The target is a polymerase beta nucleotidyltransferase domain-containing protein from Ignavibacteria. Its site spans helices, a strand and nearby loops, and mixes hydrophobic side chains with charged ones.

Target sequence: MLSKELKSEIKKRLLAKFDLEKIILFGSQARGTANWKSDVDLLLIGDVKYDRFRMMTDALRSLGRMKYAFDVIILTSDEFEEDKYIPGTIARYAFKEGKVIYEK

The binder is a 121-residue nanobody, numbered sequentially rather than by an antibody scheme, and starts as: QVQLQESGGGLVQAGGSLRLSCAASGRTISRYDVGWYRQAPGKERELVATITTGGSTNYADSVRGRFTIARDNAKNTVYLQMNSLNPEDTAVYYCNALNIRGEDPDWGNYWGQGTQVTVSS

Folding the sequences together gives this model.
Amino acid sequence: MLSKELKSEIKKRLLAKFDLEKIILFGSQARGTANWKSDVDLLLIGDVKYDRFRMMTDALRSLGRMKYAFDVIILTSDEFEEDKYIPGTIARYAFKEGKVIYEK
Amino acid sequence: QVQLQESGGGLVQAGGSLRLSCAASGRTISRYDVGWYRQAPGKERELVATITTGGSTNYADSVRGRFTIARDNAKNTVYLQMNSLNPEDTAVYYCNALNIRGEDPDWGNYWGQGTQVTVSS
């Protein structure tokens, strides 16, 4: 799942569009979906400069939706740091099980 | 888990109005930021309107002044009132519920199955 080429392309596209602090790749979790086989779950950590929905939409567009189904979640650094030790949160799962593919 | 069901779509003549509903089950919609998206054939899904848990709204420029998003937590539903419809509004409309700070099972990024809106000239 974590090919060198995939990670490099994700970084290239997202960093061209956004000023991110960190990008974390984490495994799909079945939260209201059954299609974890094809999903690439990304947690983007950085400033939410606009509407969070718009940033998520823009992130998905930058990834092209070509060969992979992406699921993108955006947190601020403060939100990530606040949540990463709280059991059951997205930040905690990404912190425990994720792979950091970019850090500023 | 939250499950979302859109309704209220249909065929309407240009200049007409429709109200779409996004009804939640499983969890209370009050815990979620909600967005309405639309996707026309051959086009990418686009954001139309959003409403936060605190009630703040935002709209795409193409619908500002014509569409209104509203939350009714007592009915566990978010609405999209669409006025002055034109053929360019023809699309499948999806609702999205987002909670990224809550604990399991509240957190997630949930989508409905969509409801078709067709605006004839």

All structures here are computed, so read every effect on binding as a prediction, not a measurement.

At the start, binder residues Asp33, Tyr37, Leu47, Thr50 and Leu98 surround target Phe53, and binder Glu44 pairs with target Arg61. In CDR3, Ile100 rests on a largely hydrophobic patch, Arg101 meets an acidic helix, Asp104 and Trp107 hydrogen-bond to the backbone of target Gly88, and Asn109 hydrogen-bonds to target Asp71. Each step makes one change to the best design so far.

Basically, changing binder asparagine 96 to serine leaves predicted binding about where it is. Either side chain at this CDR3 position only grazes target Phe53. The hydrogen bond from binder Asn109 to target Asp71 disappears without evident cost, and the starting design stays.

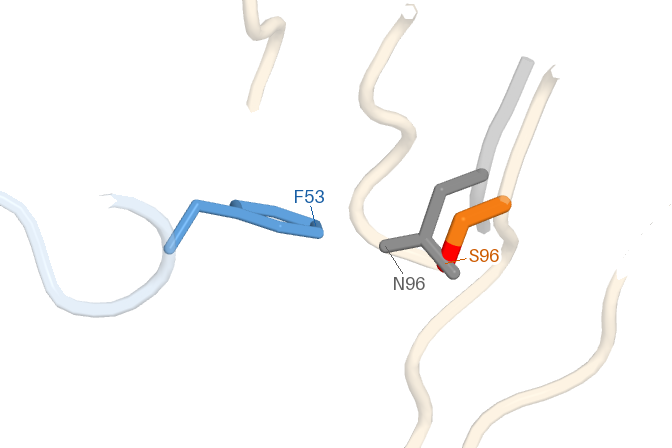
Asparagine 96 to serine beside target Phe53, with the old side chain in gray, the new one in orange and the target in blue. Each close-up shows one of several predicted models, with close polar atoms joined by dashes; only those that persist from model to model count as bonds in the text.

Predicted binding strength for the isoleucine 100 to valine variant is higher than for the starting design. Valine, one carbon smaller, lies against the same target residues: Arg52, Ile73 and Leu75. It may fit that patch more comfortably, though the contacts don't show why. Val100 is carried forward.

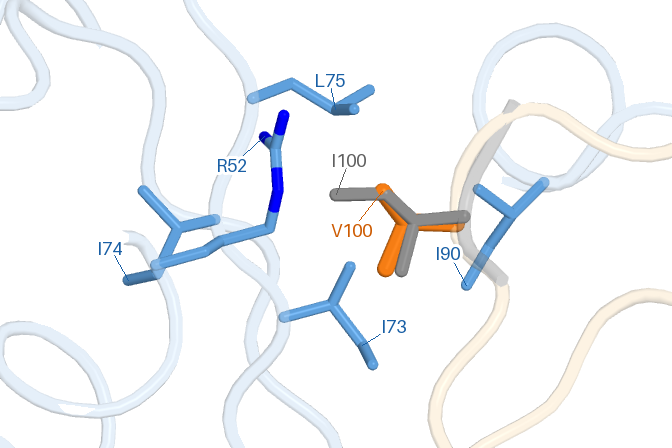
Isoleucine 100 to valine among target Arg52, Ile73, Ile74, Leu75 and Ile90.

Changing aspartate 33 to serine, in CDR1, is expected to leave the nanobody less able to bind. Both residues contact target Phe53, and binder Trp107 even picks up target Arg31. The carboxylate's charge or shape may supply something a small hydroxyl cannot, so Asp33 stays.

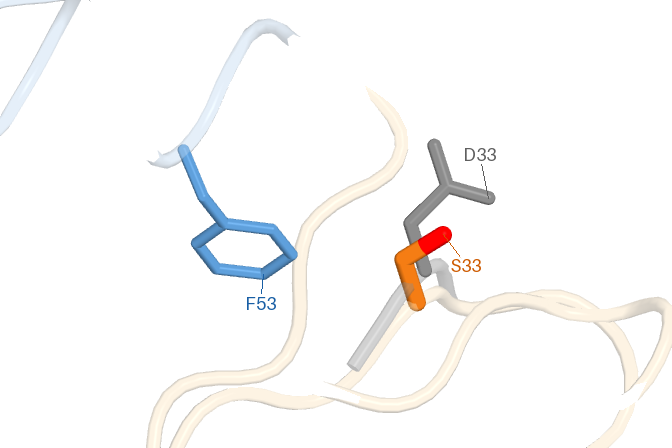
Aspartate 33 to serine next to target Phe53.

With arginine 101 changed to aspartate, the binder is predicted to fall far short of the best design so far. Arginine forms salt bridges with target Glu79, Glu82 and Asp83, whereas the variant cannot be placed reliably on the target. A negative charge facing this acidic cluster probably turns attraction into repulsion, and the change is dropped.

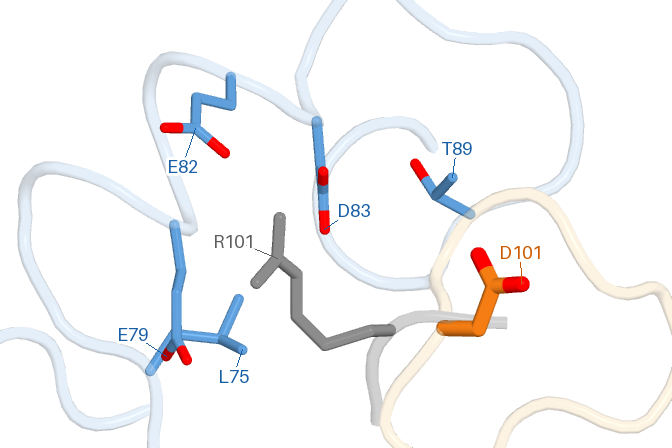
Arginine 101 to aspartate, overlaid on the earlier pose, with target Leu75, Glu79, Glu82, Asp83 and Thr89.

The proline 105 to tryptophan variant shows improved computed binding. Proline has no consistent partner, while tryptophan lies against target Gly88 and Tyr93 and takes over the backbone hydrogen bond to Gly88 from binder Asp104. Unlike proline, it offers a backbone NH and a broad aromatic face, and either could help. Elsewhere, binder Asn96, Trp107 and Asn109 gain packing against target Phe53, Phe26 and Met56, respectively. Trp105 is kept.

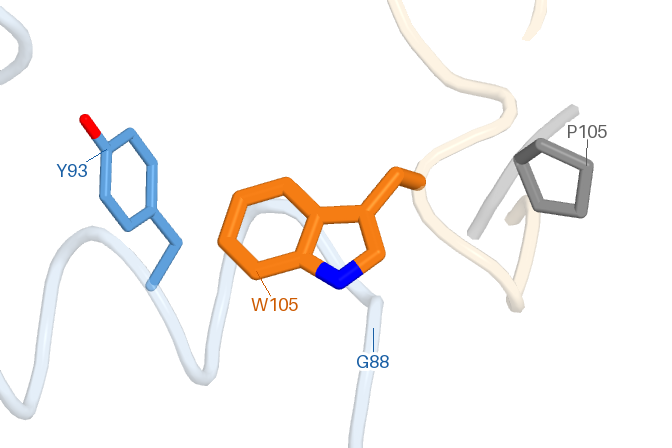
Proline 105 to tryptophan with target Gly88 and Tyr93.

Glutamate 103 to proline pushes predicted binding sharply downward. This CDR3 glutamate leans on target Ile86, but proline only brushes target Pro87, Gly88 and Thr89, and binder Asn109 loses target Met56. Proline's short, constraining ring plausibly costs both reach and loop shape. Glu103 remains.

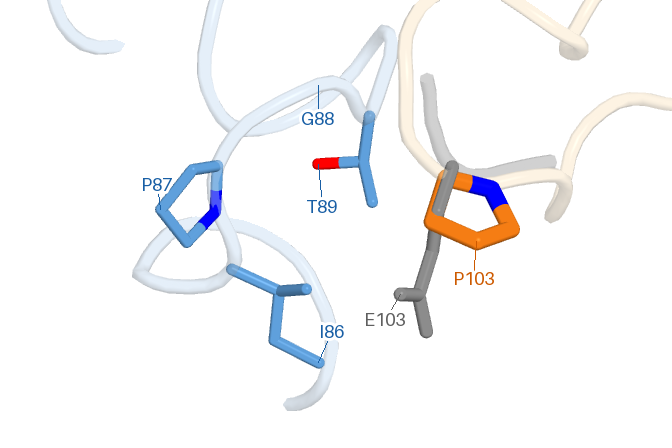
Glutamate 103 to proline along target Ile86, Pro87, Gly88 and Thr89.

Modeled binding for valine 34 to isoleucine seems about level with the best design so far. Both versions of this CDR1 residue make only glancing contact with target Phe53, so the extra carbon apparently adds nothing to the interface. Valine stays.

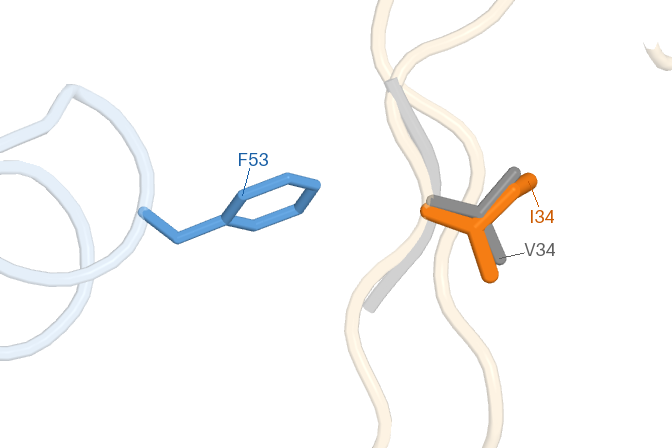
Valine 34 to isoleucine near target Phe53.

Glycine 54 to serine, in CDR2, is expected to leave the binder about as able to bind as before. Neither residue holds a lasting contact with the target, which fits a neutral result. The change is not kept.

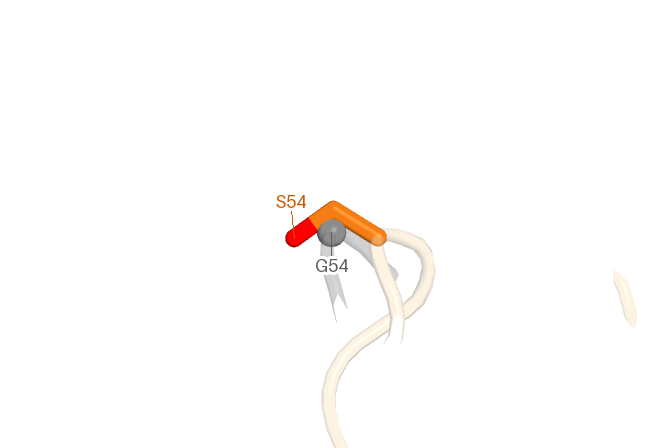
Glycine 54 to serine, with no target residue close enough to draw.

The binder carrying aspartate 104 to tyrosine is predicted to underperform the best design so far by a wide margin. By now aspartate only skims target Pro87 and Gly88. Tyrosine presses against target Gly88, Ile90 and Tyr93 and reclaims the backbone bond to Gly88, while binder Thr50 and Leu98 gain contacts with target Asp51 and Met56, respectively.

In exchange, binder Trp105 loses its backbone bond to target Gly88, binder Glu103 leaves target Ile86, and binder Arg101 stops packing against target Asp83. The bulky ring may be disrupting a better CDR3 arrangement, so new contacts need weighing against those they displace. Asp104 stays.

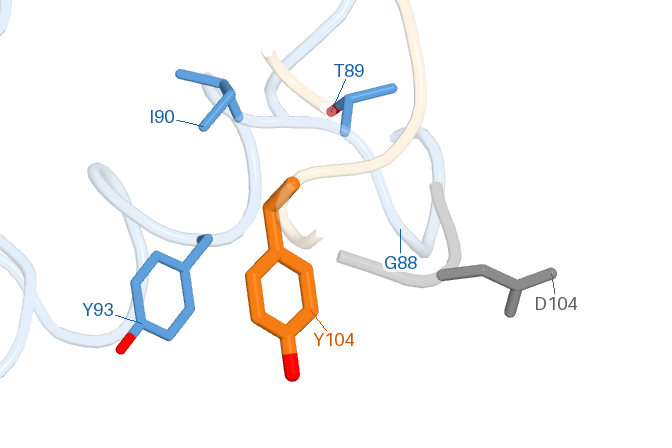
Aspartate 104 to tyrosine, with the old binder overlaid on the new pose beside target Gly88, Thr89, Ile90 and Tyr93.

The glycine 35 to valine variant shows greatly reduced computed binding. This CDR1 glycine hardly meets target Phe53. Valine packs against the ring, but binder Tyr37 and Asn96 lose their hold on it, and binder Leu47 loses target Arg54. Glycine likely leaves the space that the ring occupies, and it is retained.

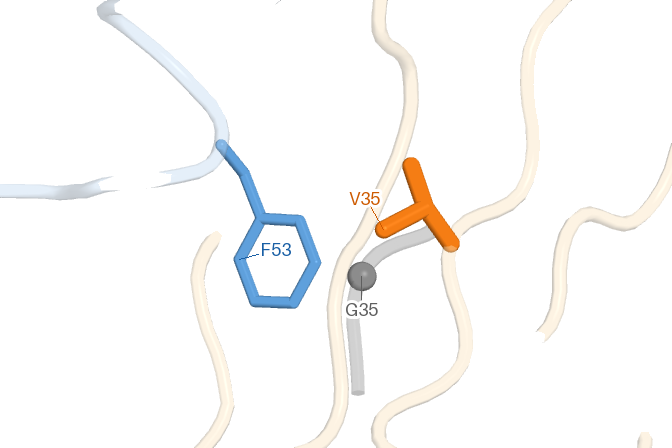
Glycine 35 to valine beside target Phe53.

Asparagine 58 to glutamate moves predicted binding essentially nowhere. The CDR2 asparagine hydrogen-bonds to target Asp51, while glutamate, an unlikely partner for another acid, scarcely contacts it. That bond seems to contribute little, though with nothing gained, Asn58 stays.

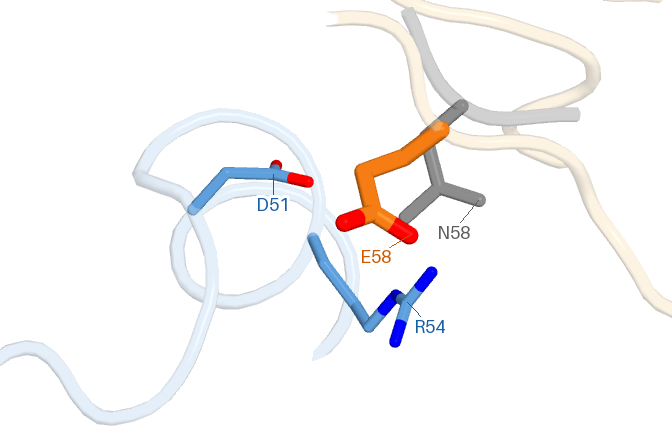
Asparagine 58 to glutamate with target Asp51 and Arg54.

Computed binding strength for asparagine 99 to leucine comes out higher than for the best design so far. Neither residue has a steady partner on the target. Binder Glu103 gains packing against target Thr89, while binder Arg101 gives up its salt bridge to target Glu79 and its packing against Asp83. These shifts don't clearly explain the gain, which may come indirectly from the shape of CDR3. Leu99 is carried forward.

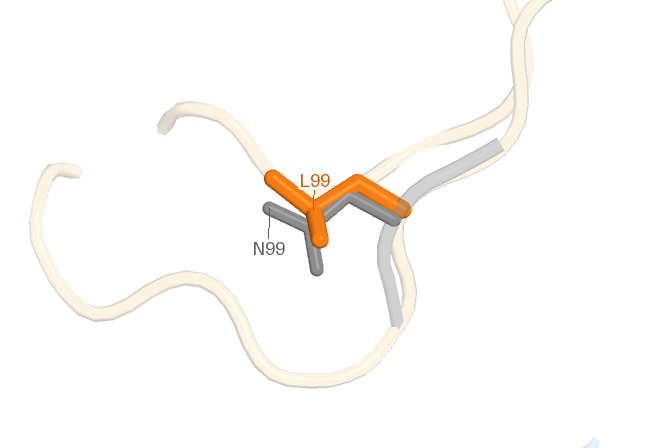
Asparagine 99 to leucine, with no target residue near enough to appear.

Arginine 101 to tyrosine is expected to leave the binder far less able to bind. Arginine still lies against target Glu79 and forms salt bridges with Glu82 and Asp83, while the variant has no dependable bound arrangement. Since a large neutral residue fares poorly, as an acidic one does, positive charge is probably what this helix favors. Arg101 stays.

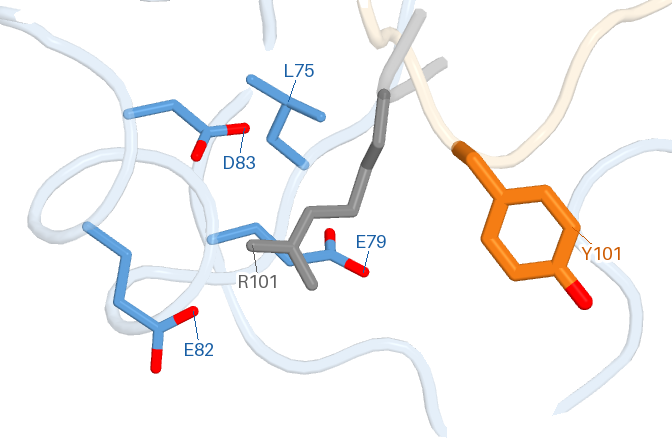
Arginine 101 to tyrosine with target Leu75, Glu79, Glu82 and Asp83.

With leucine 98 changed to glutamate, the binder trails the best design so far by a long way in predicted binding. This CDR3 leucine forms part of the wall around target Phe53, and the variant yields no trustworthy placement. Burying a carboxylate beside that nonpolar ring is presumably costly, so leucine remains.

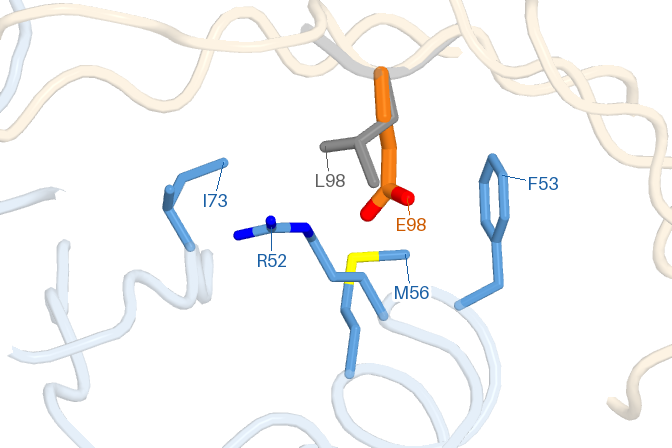
Leucine 98 to glutamate, overlaid on the earlier pose, with target Arg52, Phe53, Met56 and Ile73.

The glycine 102 to asparagine variant shows reduced modeled binding. Both residues only graze target Gly88 and Thr89, but binder Glu103 loses target Thr89 and binder Asn109 loses target Ile73. A new contact between binder Tyr37 and target Met56 does not make up the difference. Glycine may let CDR3 turn more easily, and it is kept.

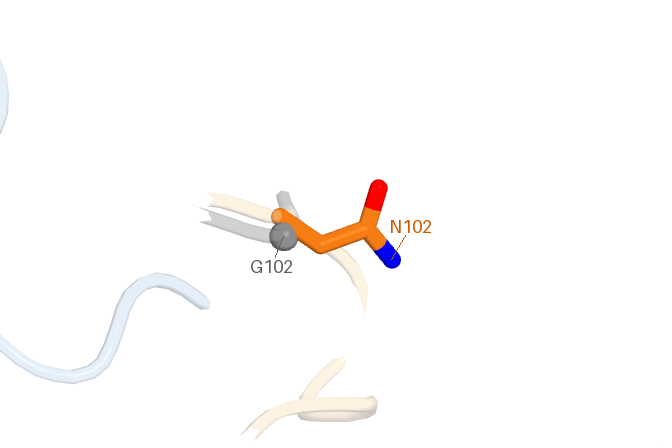
Glycine 102 to asparagine, with no target residue within drawing distance.

Aspartate 33 to methionine pushes predicted binding steeply downward. Aspartate sits against target Phe53, but the variant gives no reliable complex from which to read contacts. Methionine often suits an aromatic neighbor, so its length or the lost charge may be the problem. The change is dropped.

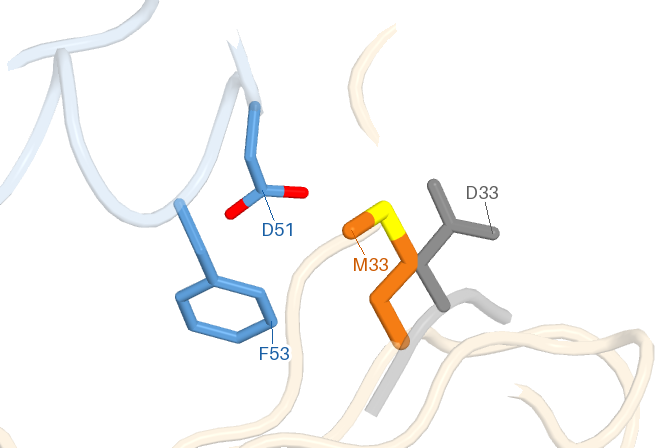
Aspartate 33 to methionine with target Asp51 and Phe53.

Predicted binding for aspartate 33 to leucine is far lower than for the best design so far. Again, aspartate's contact with target Phe53 gives way to an uncertain placement. Serine, methionine and leucine all remove the charge, and the larger, nonpolar pair fare worst, suggesting that this position favors a compact acidic residue. Asp33 stays.

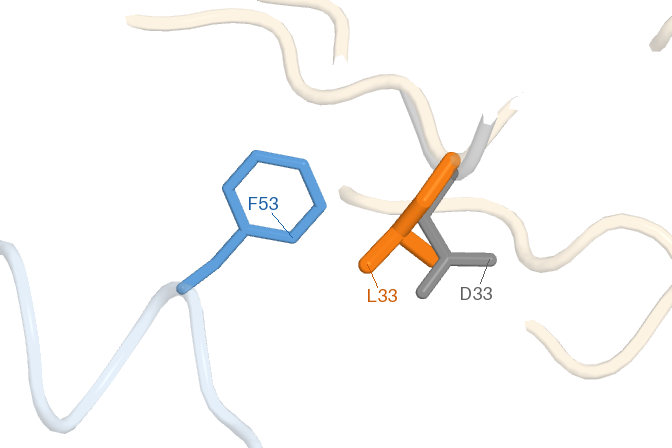
Aspartate 33 to leucine, overlaid on the earlier pose, beside target Phe53.

The best design overall combines isoleucine 100 to valine, proline 105 to tryptophan and asparagine 99 to leucine. It is predicted to bind far better than the start, with moderate confidence in its modeled interface.

Final sequence: QVQLQESGGGLVQAGGSLRLSCAASGRTISRYDVGWYRQAPGKERELVATITTGGSTNYADSVRGRFTIARDNAKNTVYLQMNSLNPEDTAVYYCNALLVRGEDWDWGNYWGQGTQVTVSS

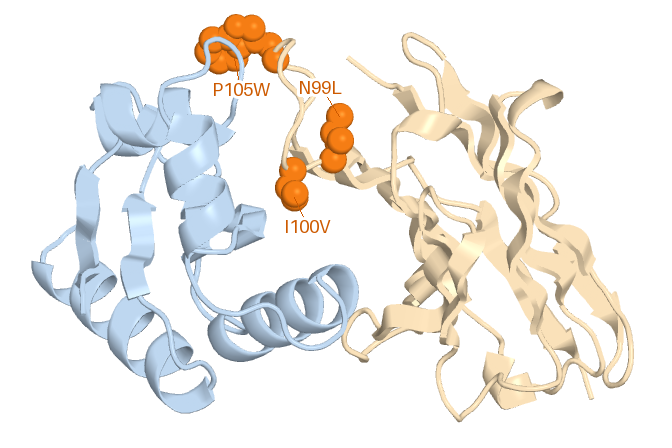
The whole final complex, with the target in pale blue, the binder in pale orange and the changed side chains Leu99, Val100 and Trp105 as orange spheres.

For this target, the predictions favor a pocket around its Phe53, lined by binder Asp33, Tyr37, Leu47, Thr50, Asn96 and Leu98. That pocket does best with a short acid at 33, a hydrophobic residue at 98 and glycine leaving room at 35. Framework Glu44 pairs with target Arg61, though no step tests it.

Along CDR3, they favor leucine at 99, a compact valine at 100 against target Ile73 and Leu75, and a positive arginine at 101 facing target Glu82 and Asp83. The target stretch from Ile86 to Tyr93 is met by binder Glu103, the aromatic Trp105 and the untested Trp107, with the tryptophans hydrogen-bonding to the backbone of target Gly88.

The changes tried at binder positions 34, 54, 58 and 96 make little predicted difference. The predictions argue against filling the pocket at 35, putting an acid at 98, giving up the charge at 33 or 101, and disturbing CDR3 with asparagine at 102, proline at 103 or a bulky ring at 104.